User: What surface does this antibody Fv cover on its target, a putative pterin-4-alpha-carbinolamine dehydratase?

Target: MSDKLSDTARKTTLEPLLENGWSMVEGRDAIHKEFKFGDFTEAFGFMTRAAIWAEKWNHHPEWFNVYNKVQITLTTHDVDGLSSLDVKLARKFDGLVG

Starting binder: VH: QVQLQESGPGLVKPSETLSLTCTVSGFSDGRNFYHWVRQAPGKGLEWLGVIYHNGKTFYNTPFTSRLTISVDTSKNQFSLKLSSVTAADTAVYYCARVQPNKGTHWGQGTLVTVSS VL: EIVLTQSPDFQSVTPKEKVTITCRASQSVDLYLHWYQQKPDQSPKLLIKHASRLESGIPSRFSGSGSGTDFTLTINSLEAEDAATYYCQQNLEYPFTFGQGTKLEIK

Here is the predicted structure of the unmutated complex.
């Protein structure tokens, strides 16, 4: 079970994610990113690959898809905020895009 | 096109404070991360630290006691102050701006020599 | 702190040949590894982002590969203008770090 991110981890690991396109969600301790693809098939393929990792790590995104866009929000309900799993999964999703 | 320009004294005496300003041309909107990187003559690149548009900072470990980075959004400027300098701080100092998902732009660099 | 070690430190190469530069990270940086080119008296220029993603305006002879700890920059048909120093850089976590650089000269 992951714990809520410490202040140190937020500075050293979470803040660099914001440089890589993730943003804080207003009013929630959560991160969000919109991924844009060439068409629906590419977007859905990304979601399928992402789902494999989400299931492997037993940590699932809140997400929304319209055509070539996938919006992903990550947070951890067990700790009512961001955990190390959210950061880990965010990094994995960035890697699936390239 | 975004342009960044470093400015400040090229010569600083030992034990004094090195002070540089980076002016970013054009309107700066959205999320921006502003970095300072330096390069001693004949050496590699050394990351000094970052300031986010909202004033949050992170400094590289060797510099945490001597380095201050600040931003003035009304002037489209961010600055670096490095206190208690020695000859080891002689370097070309670069400023850079990162816009997530858009790109990274570098200034042309300014040489600062620390000499008595 | 994540240390990036490049190889080789220096390479003298013939035009039109293939050049390979490696970067090894002391711990995994996932795909948060980037390649810069720096010509004498110029600022660094981003070539490749996220290990393999070529920046806009960069010639297709440049390519990158790798993930985790082992990364490679490849120049498939070297041109005279490619004489420069090349740096890898990670932005997985603060503090950000650069490799020591690889200086590339044309014979």
């Amino acid at each position: 079970m992951s714990d809520k991110l410490s202040d140190t981890a937020r500075k050293t690991t979470l803040e660099p994610l914001l440089e890589n396109g993730w943003s804080m969600v207003e009013g929630r301790d959560a991160i969000h990113k919109e991924f844009k693809f060439g068409d629906f098939t590419e977007a859905f393929g990304f979601m399928t690959r992402a789902a494999i990792w989400a299931e492997k790590w037993n940590h699932h995104p809140e997400w929304f898809n319209v055509y070539n866009k996938v919006q992903i929000t990550l947070t951890t309900h067990d700790v009512d905020g961001l955990s190390s799993l959210d950061v880990k999964l965010a990094r994995k999703f960035d890697g699936l895009v390239g | 096109q975004v342009q960044l320009q470093e400015s400040g004294p090229g010569l600083v005496k030992p034990s004094e404070t090195l002070s540089l300003t980076c002016t970013v041309s054009g309107f700066s909107d959205g999320r921006n991360f502003y970095h300072w990187v330096r390069q001693a003559p004949g050496k590699g690149l050394e990351w000094l630290g970052v300031i986010y548009h909202n004033g949050k900072t992170f400094y590289n470990t060797p510099f945490t006691s001597r380095l201050t980075i600040s931003v003035d959004t009304s002037k489209n400027q961010f600055s670096l102050k490095l206190s208690s300098v020695t000859a080891a701080d002689t370097a070309v100092y670069y400023c850079a701006r990162v816009q997530p998902n858009k790109g990274t732009h570098w200034g042309q660099g300014t040489l600062v020599t620390v000499s008595s | 702190e994540i240390v990036l070690t490049q190889s080789p430190d220096f390479q003298s190469v013939t035009p039109k040949e293939k050049v390979t530069i490696t970067c090894r990270a002391s711990q995994s940086v996932d795909l948060y590894l980037h390649w810069y080119q720096q010509k004498p008296d110029q600022s660094p220029k981003l070539l490749i982002k996220h290990a393999s993603r070529l920046e806009s305006g960069i010639p297709s002879r440049f390519s990158g590969s790798g993930s985790g700890t082992d990364f490679t920059l490849t120049i498939n048909s070297l041109e005279a203008e490619d004489a420069a120093t090349y740096y890898c850089q990670q932005n997985l976590e603060y503090p950000f770090t650069f490799g020591q650089g690889t200086k590339l000269e044309i014979k």

Advisor: It covers a helical stretch from T12 to N20, the loop after it, and a helical patch around R91 and D94. Numbering is sequential along each chain. All structures and binding changes here are computed from modelled interfaces, not measured.

User: Heavy-chain F58 rests against target T12. How should F58Y rank against the starting design?

Advisor: Level with it in predicted binding, so F58 stays. Tyrosine also reaches target K11, to no apparent benefit.

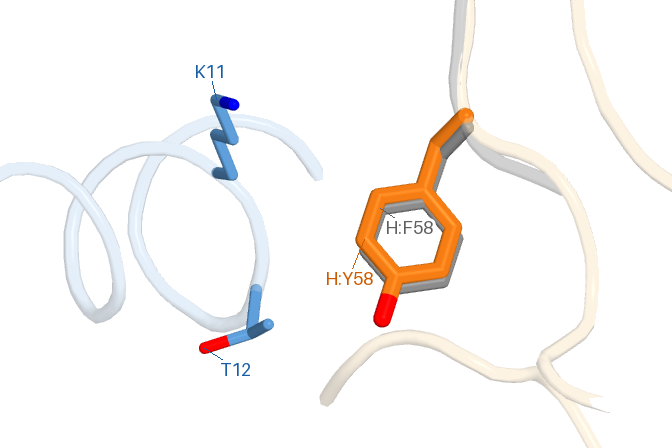
Heavy-chain F58Y beside target K11 and T12, with the old side chain gray, the new one orange and target residues blue. Only one of the repeated predictions is pictured each time, with dashes for its possible hydrogen bonds; the text follows the consensus of the predictions, so the two can differ.

User: Light-chain L92 contacts target R91. Does L92A enhance binding?

Advisor: Yes, predicted binding is enhanced, making this the running best. The A92 backbone hydrogen-bonds to R91, light-chain D30 forms a salt bridge with it, and light-chain Y32 reaches target L17. The smaller side chain probably gives the arginine room to meet polar partners.

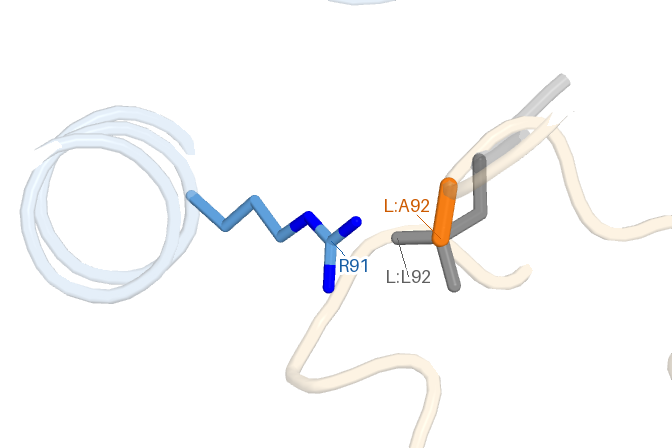
Light-chain L92A beside target R91.

User: Light-chain Y32 touches target L17, N20 and R91 and hydrogen-bonds to D94. After Y32E, is binding more or less avid?

Advisor: Apparently neither in the model, so Y32 stays. Glutamate hydrogen-bonds to N20 and still touches R91. New bonds from light-chain D30 to target K88 and light-chain R53 to the D94 backbone may offset the lost ring.

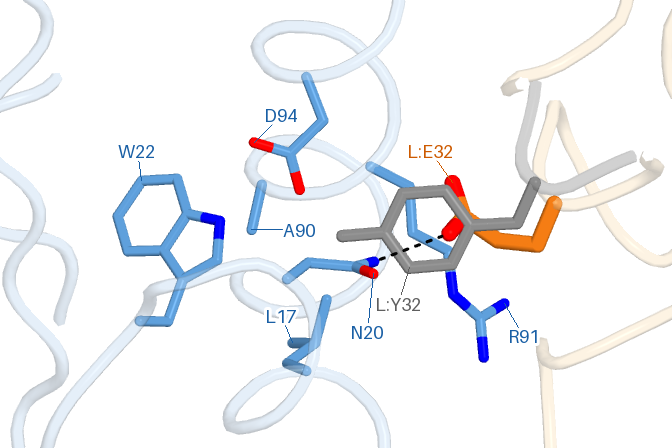
Light-chain Y32E among target L17, N20, R91 and D94.

User: Heavy-chain F33 lies against target L18 and E19, and light-chain Y32 spans both helical patches. Is heavy-chain F33Y/light-chain Y32K likely to gain or lose affinity?

Advisor: It is predicted to lose a great deal, and is dropped. The binder sits differently, with Y33 on target E26 and K32 touching target M24 and bonding to the V25 and R28 backbones. Neither mutation can be blamed alone.

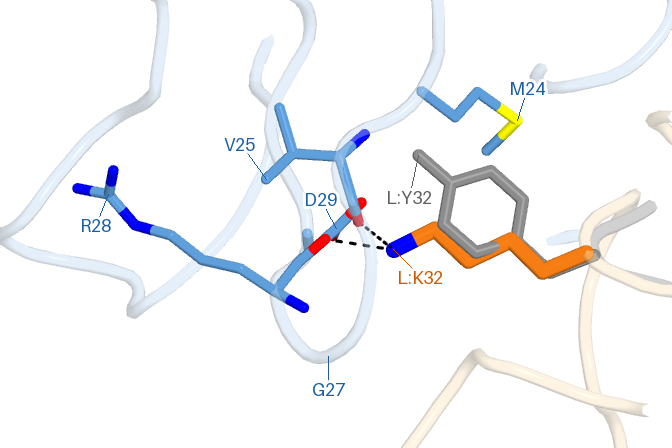
Light-chain Y32K near target M24, V25 and R28, with the old binder laid onto the new pose.

User: Heavy-chain N101 has no lasting contact with the target. Where should N101Q rank against the running best?

Advisor: Level with it, by prediction, so N101 stays. Glutamine finds no partner either, and new contacts from light-chain D30 and L31 to target K88 and K92 bring no evident gain.

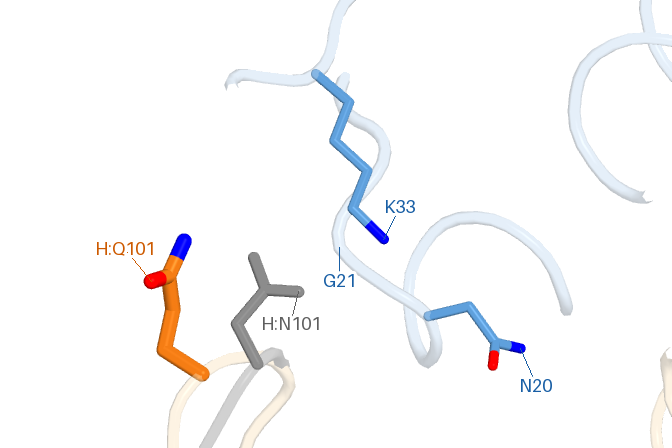
Heavy-chain N101Q near target N20, G21 and K33.

User: In the running best, heavy-chain F58 touches both target K11 and T12. Does F58Y enhance binding here?

Advisor: No, predicted binding is essentially unaltered, and F58 remains. Either ring meets the same residues, so the hydroxyl seems superfluous.

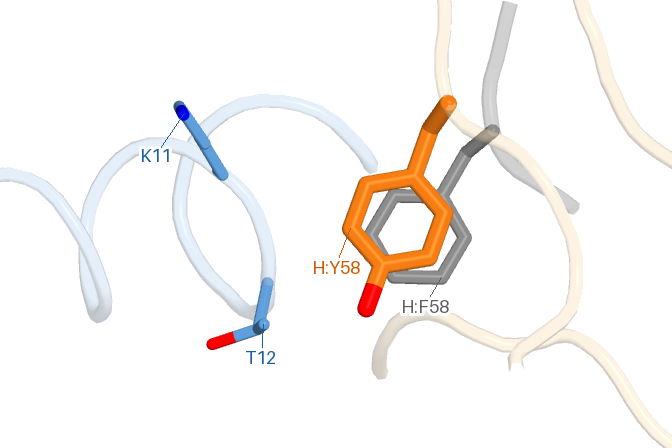
Heavy-chain F58Y beside target K11 and T12.

User: Light-chain Y94 lies along target T12, E15 and P16, bonding backbone to backbone with T12 and hydrogen-bonding to E19. After Y94F, is binding more or less avid?

Advisor: Less avid, the model suggests, so Y94 stays. Phenylalanine keeps the other contacts but lacks the hydroxyl for E19's carboxylate, the likely cost. Heavy-chain F58 also loses T12, while heavy-chain Y52 gains a bond to the E15 backbone.

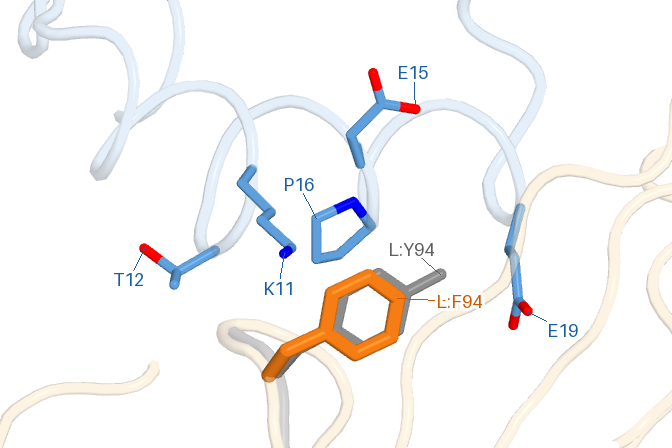
Light-chain Y94F with target T12, E15, P16 and E19.

User: Heavy-chain N54 has no regular target partner, while light-chain F96 touches target P16 and E19. Should heavy-chain N54D/light-chain F96Y gain or lose affinity?

Advisor: A gain is predicted, and both mutations enter the running best. Y96 keeps those contacts and takes over the E19 hydrogen bond from light-chain Y94. Heavy-chain V98 also meets E19, though heavy-chain K56 loses its salt bridge to target E15. D54 remains unengaged, so the new hydroxyl is a plausible explanation, but the mutations' effects are not separated.

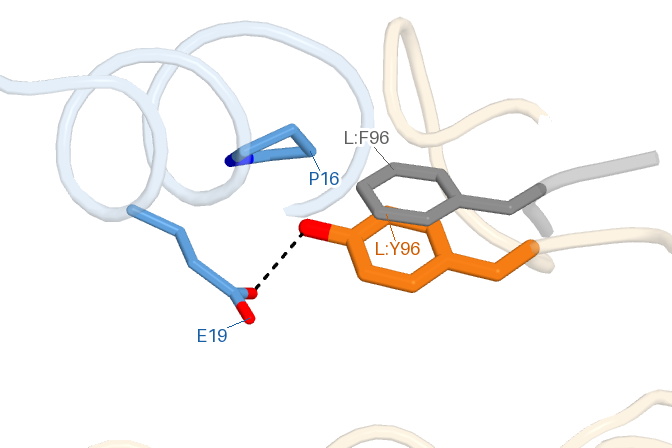
Light-chain F96Y beside target P16 and E19.

User: Heavy-chain N101 now grazes target G21. How should N101H rank?

Advisor: Level with the running best in the model, so it is not kept. Histidine touches G21 and hydrogen-bonds to its backbone, while light-chain Y32 loses target L17. These changes may cancel or simply matter little.

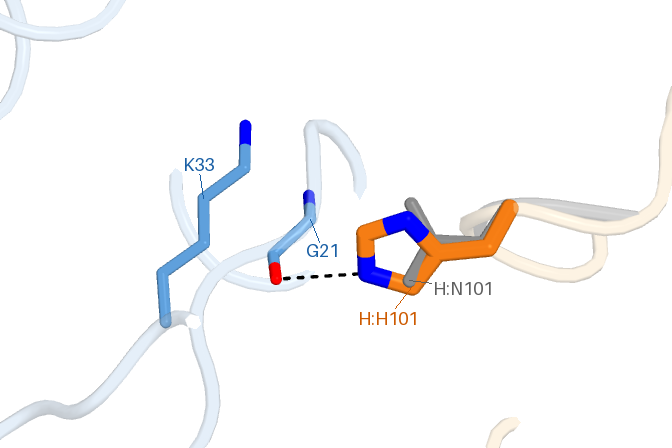
Heavy-chain N101H near target G21 and K33.

User: Light-chain A92 only brushes target T12, T13, P16 and R91. Is binding enhanced by A92W?

Advisor: No, predicted binding is greatly diminished, and A92 stays. Tryptophan lies against R91 and bonds to it through the backbone, but light-chain D30 loses its salt bridge there. As with leucine, bulk seems to obstruct that charge pair.

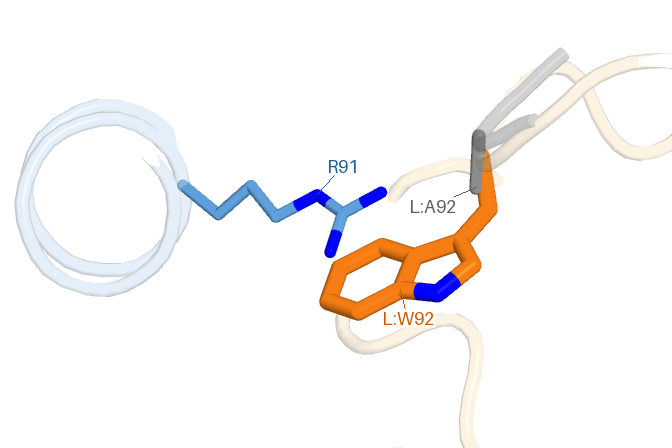
Light-chain A92W beside target R91.

User: Light-chain N91 hydrogen-bonds to target N20 through side chain and backbone, and light-chain Y94 lines target K11, T12, E15 and P16. After N91S/Y94F, is binding more or less avid?

Advisor: Less avid, by prediction, so neither is kept. Serine loses the N20 bonds and merely skims P16, while phenylalanine keeps the T12 backbone bond but covers only E15 and P16. Either loss could contribute.

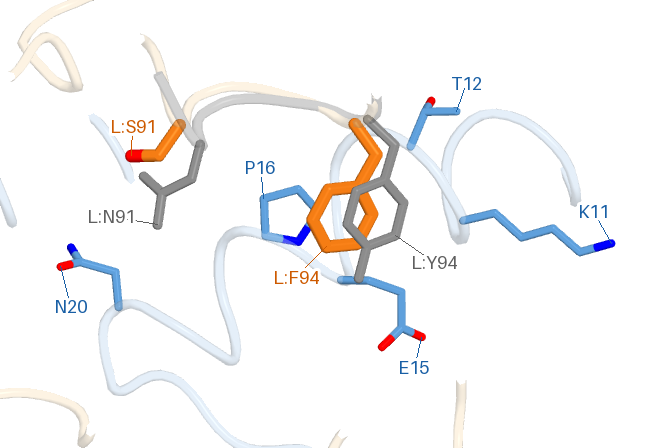
Light-chain N91S/Y94F with target K11, T12, E15, P16 and N20.

User: Light-chain E93 lightly touches target T12, T13 and P16. Is E93N likely to gain or lose affinity?

Advisor: Likely neither; predicted affinity holds and E93 stays. Asparagine hydrogen-bonds to target R91 while light-chain Y32 loses target L17, suggesting a neutral exchange.

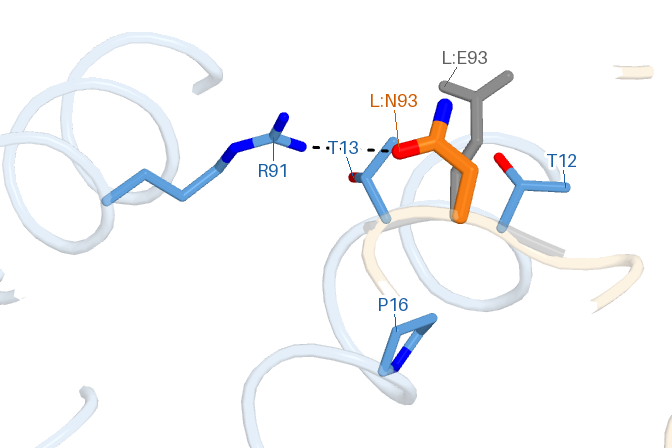
Light-chain E93N near target T12, T13, P16 and R91.

User: Heavy-chain P100 sits against target E19. Where should P100R rank?

Advisor: Level with the running best in predicted binding, so P100 stays. Arginine touches target G21 instead, and heavy-chain R31 loses its bonds to the target's L18 and W22 backbones, which suggests they contribute little.

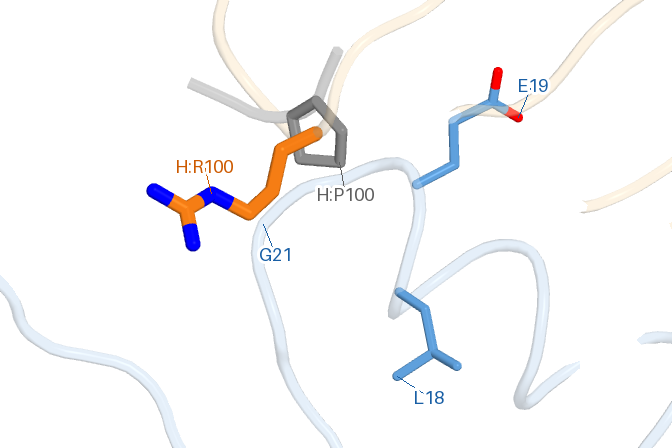
Heavy-chain P100R near target L18, E19 and G21.

User: Light-chain L31 contacts target G95. Does L31I enhance binding?

Advisor: Yes, by prediction, and this becomes the running best. Isoleucine covers target D94 as well as G95, although light-chain Y32 loses target L17. Branching nearer the backbone may fit this helical surface more closely.

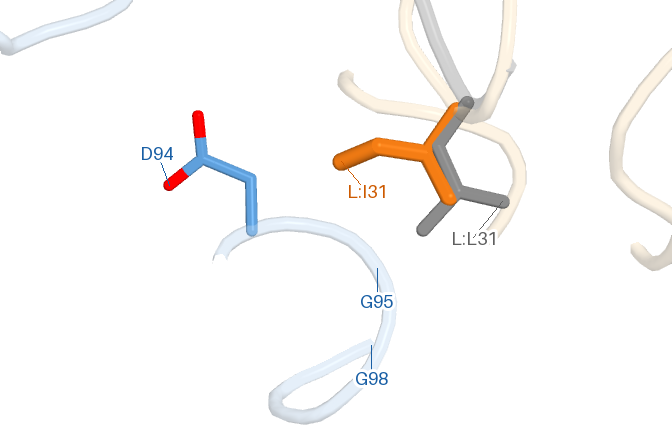
Light-chain L31I beside target D94, G95 and G98.

User: Heavy-chain F33 meets target L18 and E19, and heavy-chain P100 also meets E19. After F33M/P100A, is binding more or less avid?

Advisor: Far less avid in the model, so both are dropped. Methionine retains only E19, alanine scarcely reaches the target, and heavy-chain R31 loses its contacts. Heavy-chain Y52 and K56 engage target E15 without making up the loss. Removing both rings probably loosens the fit around L18 and E19, though each mutation's share is unknown.

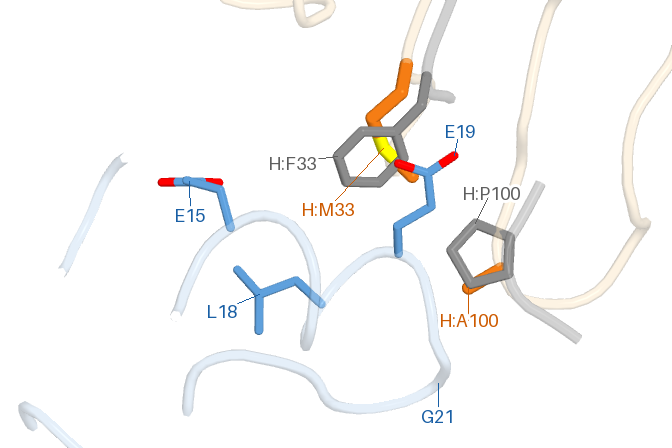
Heavy-chain F33M/P100A with target E15, L18, E19 and G21.

User: Light-chain Y96 touches target P16 and hydrogen-bonds to E19. Should Y96L gain or lose affinity?

Advisor: It is expected to lose affinity, so Y96 stays. Leucine makes no persistent contact. Light-chain Y94 regains its E19 bond but loses packing against target K11 and T12. The position seems to need an aromatic ring's reach.

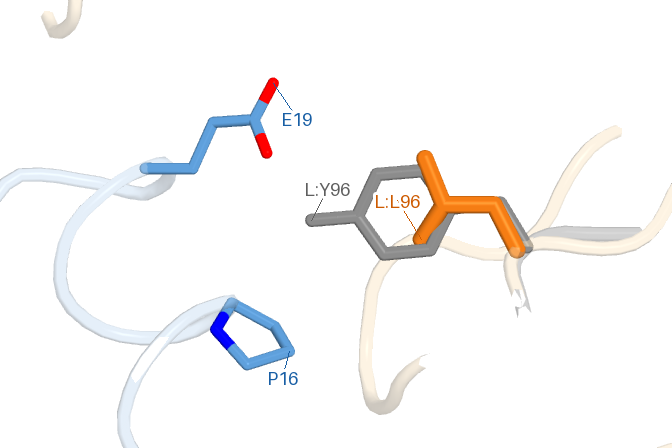
Light-chain Y96L beside target P16 and E19.

User: Heavy-chain N101 still just grazes target G21. How should N101G rank?

Advisor: Level with the running best, as modelled, so N101 remains. Glycine has no consistent contact, and this side chain appears dispensable.

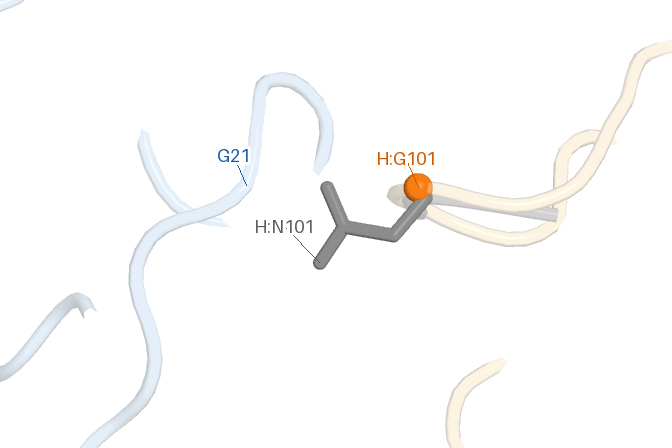
Heavy-chain N101G near target G21.

User: Heavy-chain R31 hydrogen-bonds to the target's L18 and W22 backbones and touches S23. Is binding enhanced by R31S?

Advisor: No, predicted binding is essentially unaltered, and R31 stays. Serine gives up those contacts, while light-chain H50 settles against target N20. Bonds from a flexible arginine may barely repay the cost of ordering it and displacing water.

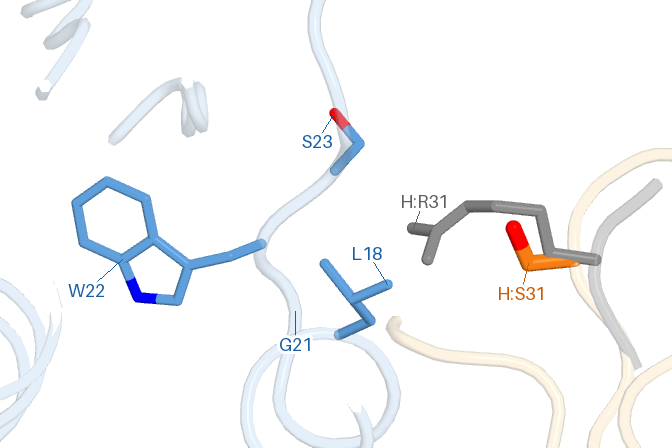
Heavy-chain R31S near target L18, G21, W22 and S23.

User: Which design is best overall, and what does this target want from a binder?

Advisor: The best carries heavy-chain N54D and light-chain L31I/L92A/F96Y. It is predicted to bind far better than the start, with a confidently modelled interface.

Its sequence: VH: QVQLQESGPGLVKPSETLSLTCTVSGFSDGRNFYHWVRQAPGKGLEWLGVIYHDGKTFYNTPFTSRLTISVDTSKNQFSLKLSSVTAADTAVYYCARVQPNKGTHWGQGTLVTVSS VL: EIVLTQSPDFQSVTPKEKVTITCRASQSVDIYLHWYQQKPDQSPKLLIKHASRLESGIPSRFSGSGSGTDFTLTINSLEAEDAATYYCQQNAEYPYTFGQGTKLEIK

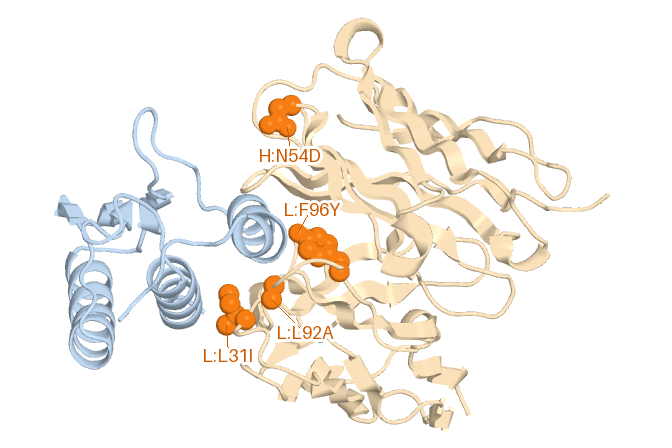
The whole final complex, with the target pale blue, the binder pale orange and side chains that differ from the start as orange spheres.

The predictions favor surrounding target E19 with rings and hydrogen-bond donors: heavy-chain F33, H35 and P100, and tyrosine at light-chain 96, with light-chain Y94 along the same helix. Target N20 is met by polar light-chain H50 and N91. On the other helical patch, they favor a small residue at light-chain 92, apparently letting light-chain D30 pair with target R91, and isoleucine at light-chain 31 against target D94 and G95.

Light-chain 32 accepts tyrosine or glutamate, and the single mutations at light-chain 93 and heavy-chain 31, 58, 100 and 101 change little, so an extra contact need not improve predicted affinity. The predictions argue against bulk at light-chain 92, losing the hydroxyl at light-chain 94 or the ring at 96, and the pairs light-chain N91S/Y94F, heavy-chain F33M/P100A and heavy-chain F33Y/light-chain Y32K.